# Side-chain swaps in a minibinder against a TlpA family reductase

The target was a TlpA family protein disulfide reductase from Maribacter litopenaei, or possibly one domain of it: MTWEENGERKSLSSLSGASKYLLIFWSSTCSHCLNEIPGLYDELKNIKDTEVLAVGLEDGLENWKKTIPRLADFHHAIALEKWDSPYVQTFAIQQTPTYFILDENKRILDRPESAEKVLEYLKKH

The starting design was a minibinder of 73 residues: DFNLYLNLAEFREPSDLKRFLEERVREFKKRGVSKKERERYFERQYEVLDFLFGISEEEFDRVLSSAYKKFGL

Predicted starting complex, target first:
Amino acid sequence: MTWEENGERKSLSSLSGASKYLLIFWSSTCSHCLNEIPGLYDELKNIKDTEVLAVGLEDGLENWKKTIPRLADFHHAIALEKWDSPYVQTFAIQQTPTYFILDENKRILDRPESAEKVLEYLKKH
Amino acid sequence: DFNLYLNLAEFREPSDLKRFLEERVREFKKRGVSKKERERYFERQYEVLDFLFGISEEEFDRVLSSAYKKFGL
């Protein structure tokens, strides 16, 4: 089960009500992610009308479960095959963290290179 | 968009599932792709489509089985 909330199966398409969505591919064992994402999480509290889905590329549950409470306002999904997961090919993921900004219809608006560029995009648009 | 292998402009709704699977079954038949390779491919596509659209495994398997019959796999 890749993504469930309160016992209900979720999908990217089931997210609604925001004008923009931020999709984050990360890992709880990735030092760049741990250095960058918590600051982004805190700054996103000042950004309205954007919902966030964080997809953990993981090979186990333990570190992921310990880390996600720090990011509690995000939606969380997990991909247990890590770099072998099918999302790597589909989204052309070459590193973590990788960010996608989506419109209300889940179409890609931008692929910012960093948390700083994510915030620049969201504040400007 | 051009960075996504699964083109979201091409596959926008669950109703696109039949066309998506039929195109790939036809192509795999044409290329002579092994049963093992195509089964692995479709398992991985199901995972992504479930993530994107919440397509049930039962619906995916039903439509895939129909595509196999249609193209003789």

The target site combined hydrophobic residues (Trp3, Leu12, Leu53, Val55, Tyr87 and Phe91), a helical stretch from Pro86 to Thr90, and the charged loop residues Arg9, Glu81 and Arg107. The binder met it with helix 2 and an N-terminal loop.

All structures and binding effects here were computed, not measured, so they remain predictions however plausible they seem. Each trial made one or more swaps in the reference, the best binder up to that point, and was compared with it.

## The N-terminal loop and the end of helix 2

Trial 1 combined R12E/L52F. Binder Arg12 had lain against target Arg107 despite their like charges, while the backbone of binder Leu52 hydrogen-bonded to target Ser13. The pair was predicted to weaken binding greatly, and no reliable complex emerged. Glutamate might seem a natural partner for arginine, but any benefit could have been masked by the bulky phenylalanine. The two effects could not be separated.

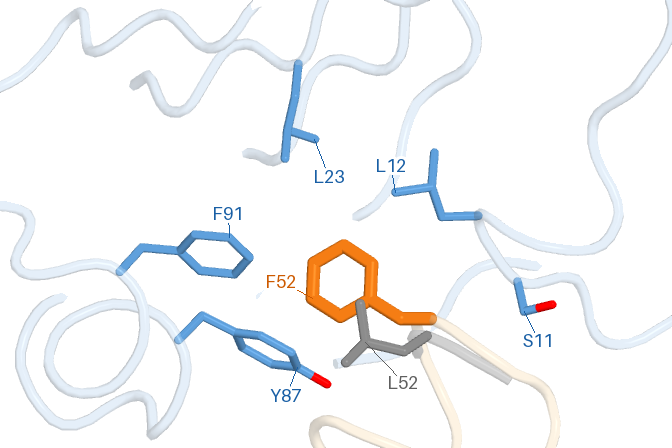
The L52F swap near target Leu12, Tyr87 and Phe91, with the old side chain gray, the new one orange and target residues blue. Dashes in these pictures mark polar contacts in a single prediction; the description keeps to bonds found in a majority of the models.

Trial 2 introduced A9E at a loop position with no steady target contact. The variant was predicted to bind far more tightly and became the reference. Glu9 made no steady contact either, and one backbone hydrogen bond from binder Leu52 to target Ser13 disappeared, so the contacts did not explain the gain. Longer-range electrostatics or a change in the loop's preferred shape may have contributed.

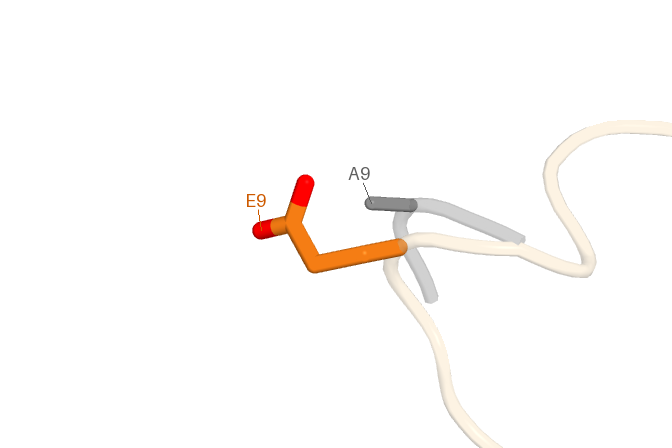
The A9E swap, with the earlier binder superimposed on the variant's pose and no target residue near enough to draw.

In trial 3, N3K replaced another loop residue that had no lasting contact with the target. The predicted effect was negative. Lys3 also found no partner, while a backbone hydrogen bond to target Ser13 passed from binder Phe53 to Leu52. Added positive charge may have been unfavorable, but the contacts offered no clear cause.

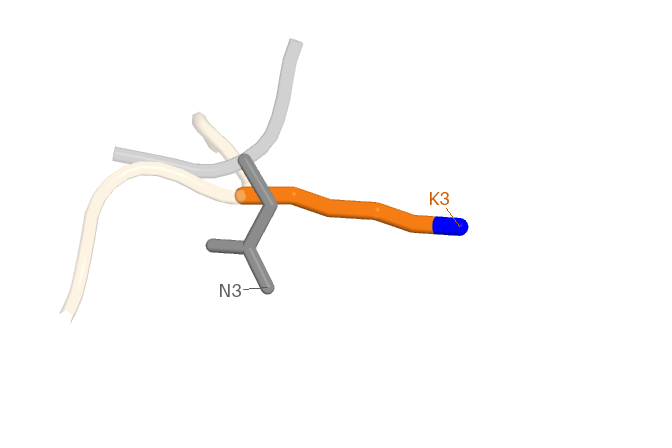
The N3K swap, with no target residue close enough to be shown.

Trial 4 used D50E to lengthen the helix 2 side chain that formed a salt bridge with target Arg9. This swap was expected to reduce affinity. Glu50 kept the bridge, so charge alone did not account for the difference. The shorter aspartate may have held its carboxylate in place with less loss of flexibility.

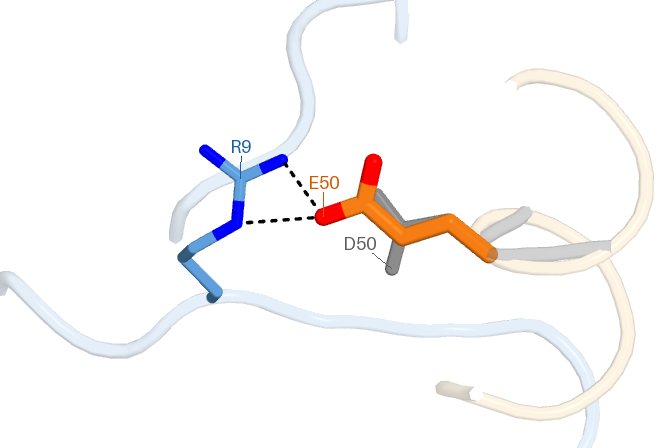
The D50E swap beside target Arg9.

Trial 5 joined N3K/L52M. Binder Asn3 had no steady partner, whereas Leu52 now rested on target Phe91 and shared a backbone hydrogen bond with target Ser13. The variant was predicted to bind more weakly. Met52 kept both interactions and also reached target Leu12, while Lys3 again made no steady contact. Since N3K had been unfavorable alone, it was the likelier cause.

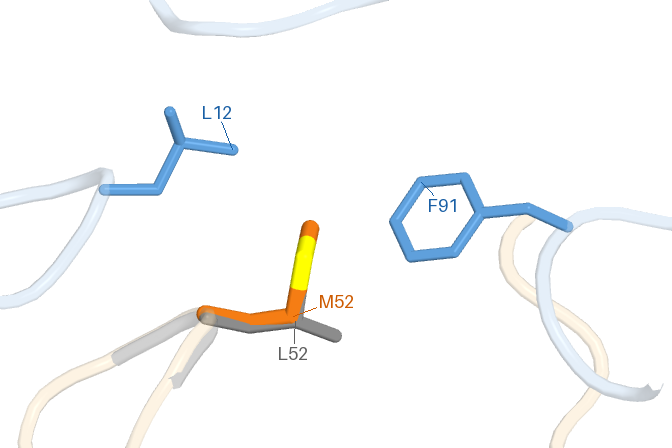
The L52M swap beside target Leu12 and Phe91.

## The central contacts of helix 2

Trial 6 reversed a charge with R44E. Binder Arg44 had formed a salt bridge with target Glu81, hydrogen-bonded to the backbone of target Asp84 and leaned on target Pro86. The swap was predicted to destabilize the complex severely, and the binder had no dependable placement. Glutamate could not donate the hydrogen bond and was probably repelled by this acidic loop.

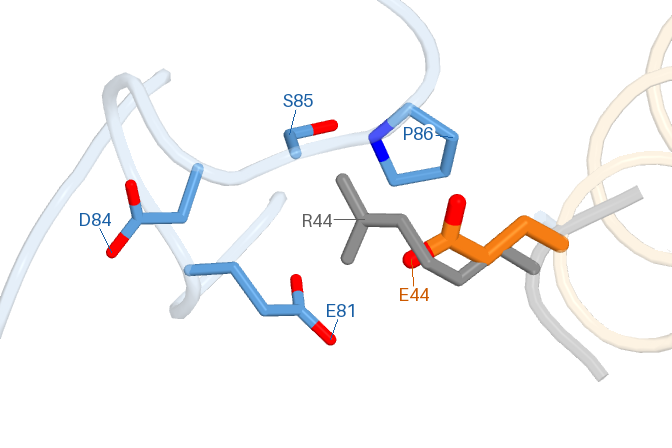
The R44E swap near target Glu81, Asp84, Ser85 and Pro86.

Trial 7 paired Y5S/F51Q. Binder Tyr5 had touched target Gln89. Binder Phe51 had sat among target Met1, Trp3, Leu53, Val55, Tyr87 and Phe91, with its backbone bonded to that of target Leu12. The predicted effect was strongly negative, and the binding arrangement became uncertain. Placing a polar amide in that hydrophobic pocket was a plausible cause, although the serine may also have mattered.

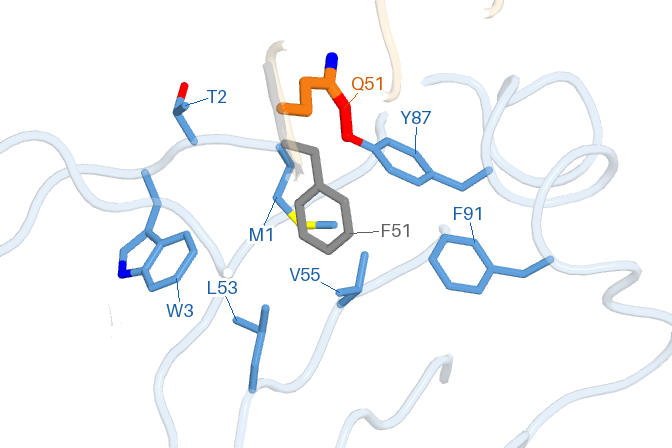
The F51Q swap among target Met1, Trp3, Leu53, Val55, Tyr87 and Phe91.

Trial 8 tested L52M alone, replacing the leucine that met target Phe91 and Ser13. Predicted binding was essentially unchanged, and the reference was kept. Met52 again added contact with target Leu12, but that extra packing brought no evident advantage. The result supported N3K as the source of the loss in trial 5.

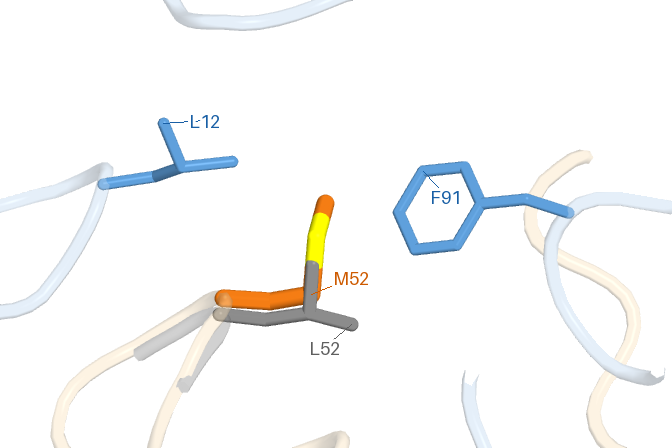
The L52M swap next to target Leu12 and Phe91.

Trial 9 shortened two side chains with L6A/R44A. Binder Leu6 had covered target Thr90, and binder Arg44 had engaged target Glu81, Asp84 and Pro86. Together the swaps were expected to reduce affinity sharply, and no convincing complex was obtained. Alanine could supply neither leucine's reach nor arginine's polar interactions, so either loss, or both, could have been responsible.

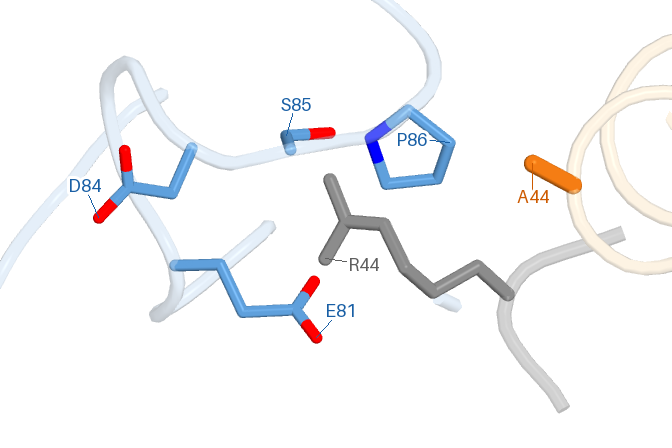
The R44A swap near target Glu81, Asp84, Ser85 and Pro86.

Trial 10 combined Y5T/L52M, changing the tyrosine against target Gln89 and the leucine against target Phe91. The pair was predicted to strengthen binding greatly, and both swaps joined A9E in the new reference. Thr5 stayed against Gln89 and added a hydrogen bond to it. Met52 reached target Leu12, and binder Glu47 gained packing against target Met1.

Because L52M alone had been neutral, the gain probably came from Y5T, whose short side chain could place a hydroxyl near the glutamine's amide. Y5T was not tested alone, however, so it may have depended on the methionine.

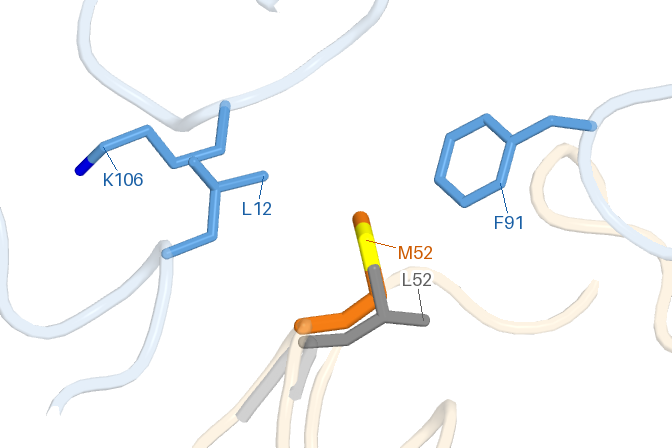
The L52M swap near target Leu12, Phe91 and Lys106.

In trial 11, D50P replaced the aspartate paired with target Arg9. The variant was predicted to bind far more weakly and could not be positioned reliably. Proline removed the charge and also lacked the backbone NH used in helical hydrogen bonding. It may therefore have both broken the salt bridge and distorted the helix beside binder Phe51.

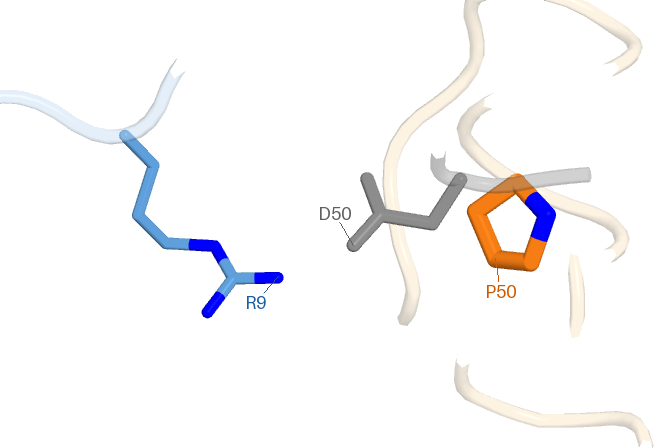
The D50P swap beside target Arg9, with the variant superimposed on the earlier design's pose.

Trial 12 introduced larger aromatic residues through E47F/F51W. Binder Glu47 had hydrogen-bonded to target Tyr87 and the backbone of target Met1, and touched both these residues and target Pro86. Binder Phe51 had occupied the hydrophobic pocket. The pair was predicted to destabilize the complex greatly, leaving no credible binding arrangement. Phenylalanine could not reproduce glutamate's side-chain hydrogen bonds, and tryptophan may have overfilled the pocket, but neither effect was isolated.

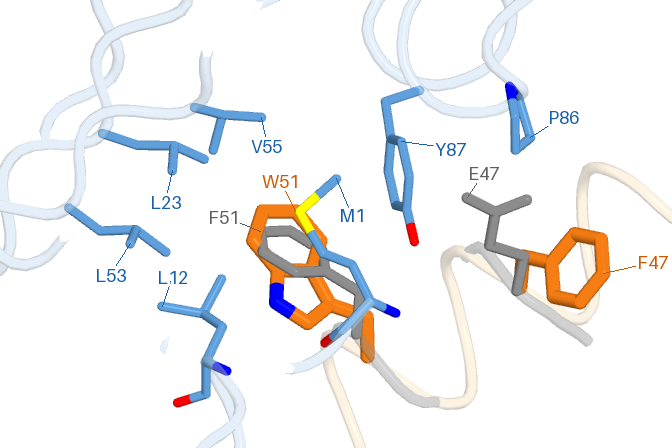
The E47F/F51W swaps near target Met1, Leu12, Leu53, Val55, Pro86 and Tyr87.

## Loop and helix contacts around the pocket

Trial 13 made T5N/V48Q. Binder Thr5 had hydrogen-bonded to target Gln89, while binder Val48 nestled against target Pro86, Tyr87 and Thr90. A large weakening of binding was predicted, with no well-defined complex. Asparagine could in principle still bond to Gln89, whereas glutamine put a longer, polar group into a compact packing site. That made V48Q the stronger suspect, though this trial alone could not settle it.

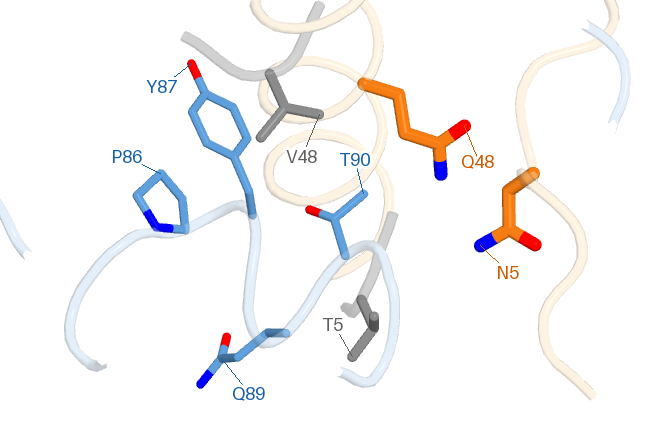
The T5N/V48Q swaps near target Pro86, Tyr87, Gln89 and Thr90.

Trial 14 returned to the loop with E9S, replacing a glutamate that had no steady target contact. The swap was expected to reduce affinity substantially. Ser9 had no steady partner either, so the contacts again gave no explanation. Glutamate had now outperformed both alanine and serine, suggesting that its charge or length mattered, perhaps through a distant attraction to target Arg107.

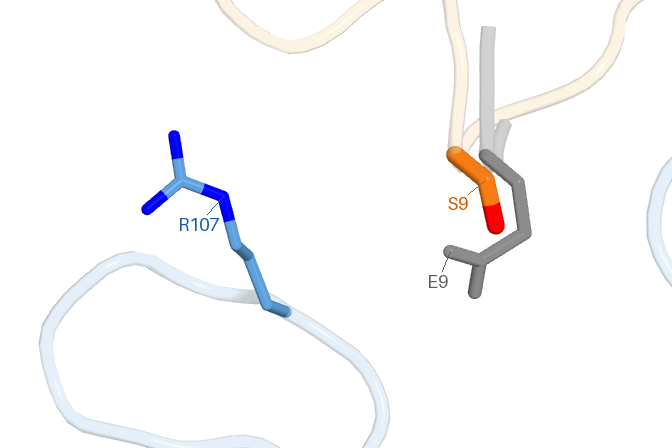
The E9S swap with target Arg107.

Trial 15 combined R12K/M52V. Binder Arg12 had lain against target Arg107, and binder Met52 had touched target Leu12 and Phe91 while its backbone bonded to target Ser13. The predicted effect was strongly negative, and the binder's position was unresolved. Short, beta-branched valine may have packed poorly or disfavored the helix, though a contribution from lysine could not be excluded.

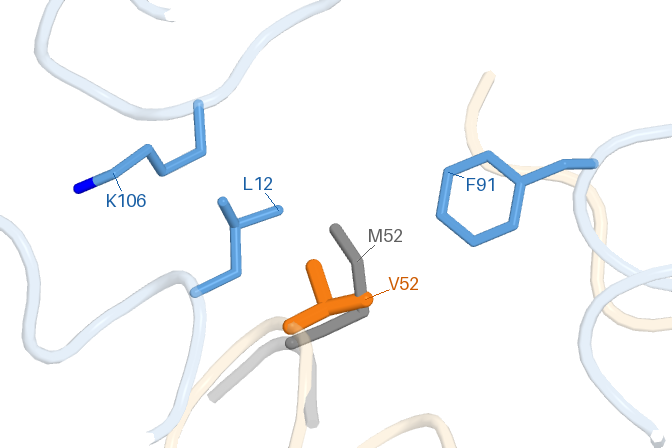
The M52V swap near target Leu12, Phe91 and Lys106.

Trial 16 changed neighboring residues with E47Q/V48H. Binder Glu47 had bonded to target Met1 and Tyr87 while lying near the like-charged target Glu81. Binder Val48 had fitted against target Pro86, Tyr87 and Thr90. The variant was predicted to bind much more weakly.

The binder shifted, leaving His48 only grazing target Thr90. Gln47 touched target Pro86 and hydrogen-bonded to Thr90. Binder Phe51 reached target Leu23 and Phe25, and binder Asp50 gained a backbone bond to target Met1, but binder Thr5 and Leu6 lost their hold on target Gln89 and Thr90. The new contacts apparently could not compensate for those lost.

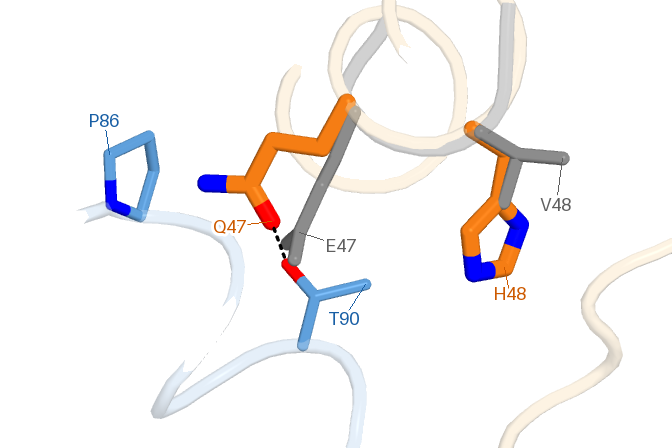
The E47Q/V48H swaps near target Pro86 and Thr90, with the earlier binder superimposed on the variant's pose.

Trial 17 tested T5N alone at the position bonded to target Gln89. Predicted affinity stayed about the same, so Thr5 was retained. Asn5 preserved both the hydrogen bond and the packing, although binder Glu47 no longer packed against target Met1. Either small polar residue appeared to serve, which pointed more firmly to V48Q as the problem in trial 13.

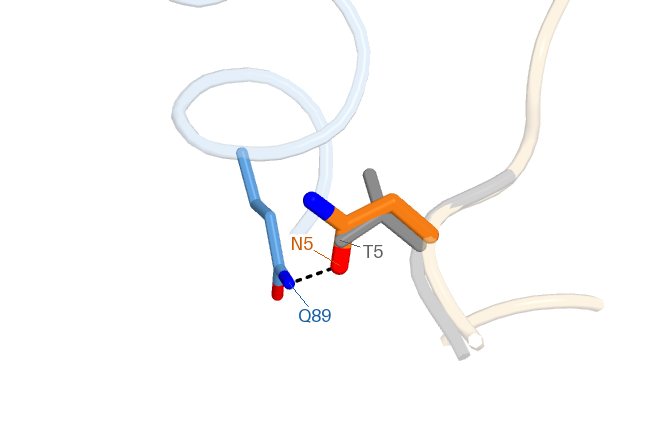
The T5N swap beside target Gln89.

Trial 18 paired L6V/R40N. Binder Leu6 had rested on target Thr90, and binder Arg40 had formed a salt bridge with target Glu81. The swaps were predicted to weaken binding considerably. Val6 still touched Thr90, but Asn40 had no steady partner. Binder Leu8 also lost contact with Thr90, and binder Glu47 stopped packing against target Met1. The missing salt bridge and looser loop packing were both plausible causes.

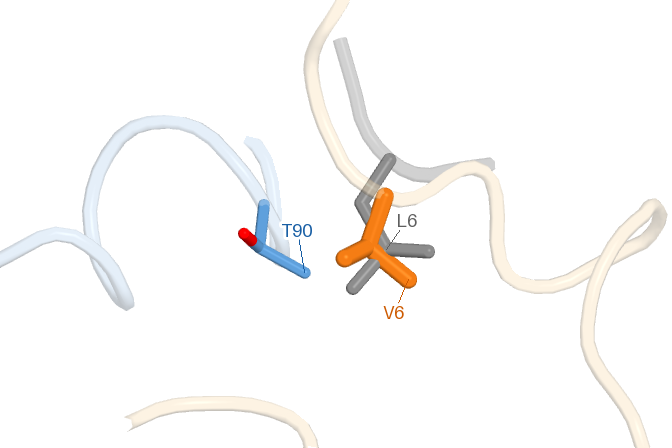
The L6V swap beside target Thr90.

Trial 19 combined R12K/E47Q, altering the arginine against target Arg107 and the glutamate bonded to target Met1 and Tyr87. The pair was expected to reduce affinity. Lys12 kept the contact with Arg107, and binder Phe51 reached target Leu23. Gln47 still touched target Pro86 and retained the backbone-mediated bond with Tyr87, but lost the other Tyr87 interactions and those with Met1. Those losses may have outweighed any relief of repulsion from target Glu81, although the lysine's share was unknown.

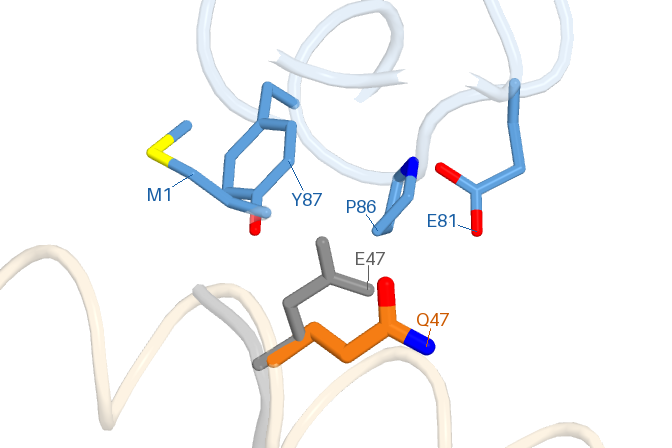
The E47Q swap near target Met1, Glu81, Pro86 and Tyr87.

## What the target wants from a binder

The best design was the reference from trial 10, carrying Y5T/A9E/L52M. It had a confidently modelled interface and was predicted to bind far more tightly than the starting design.

Its sequence was: DFNLTLNLEEFREPSDLKRFLEERVREFKKRGVSKKERERYFERQYEVLDFMFGISEEEFDRVLSSAYKKFGL

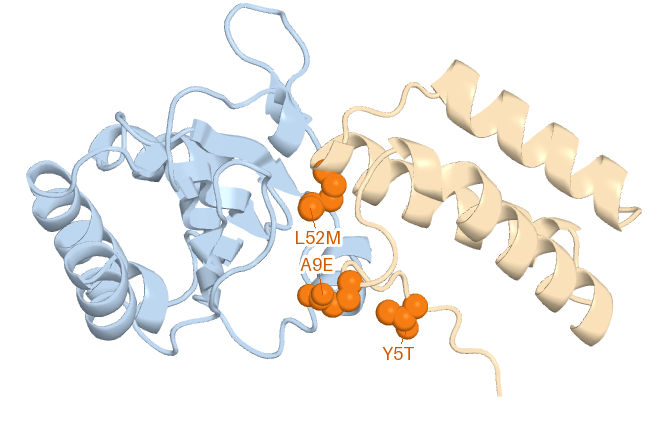
The whole final complex, with the target pale blue, the binder pale orange and side chains that differ from the start shown as orange spheres.

The predictions favored a closely fitted hydrophobic center on helix 2: Phe51 in the target's pocket, compact Val48 against target Pro86, Tyr87 and Thr90, and leucine or methionine at binder position 52 against target Phe91. Variants with polar or larger residues at 48 or 51, or with phenylalanine or valine at 52, fared poorly, although each carried a second swap.

Around that center, the predictions favored specific polar partners. Binder Arg40 paired with target Glu81, binder Arg44 bonded to the backbone of target Asp84, binder Glu47 bonded to target Met1 and Tyr87, and binder Asp50 paired with target Arg9. Single swaps argued against an acid at 44 and against glutamate or proline at 50.

In the binder's loop, the favored pattern was threonine or asparagine at 5 to bond with target Gln89, leucines at 6 and 8 to cover target Thr90, glutamate at 9 despite its lack of steady contacts, and no lysine at 3. Binder Arg12 and Glu47 both lay near like charges on the target, yet no variant replacing either was predicted to bind better. The predictions thus favored preserving their packing and Glu47's hydrogen bonds, though neither residue was changed alone.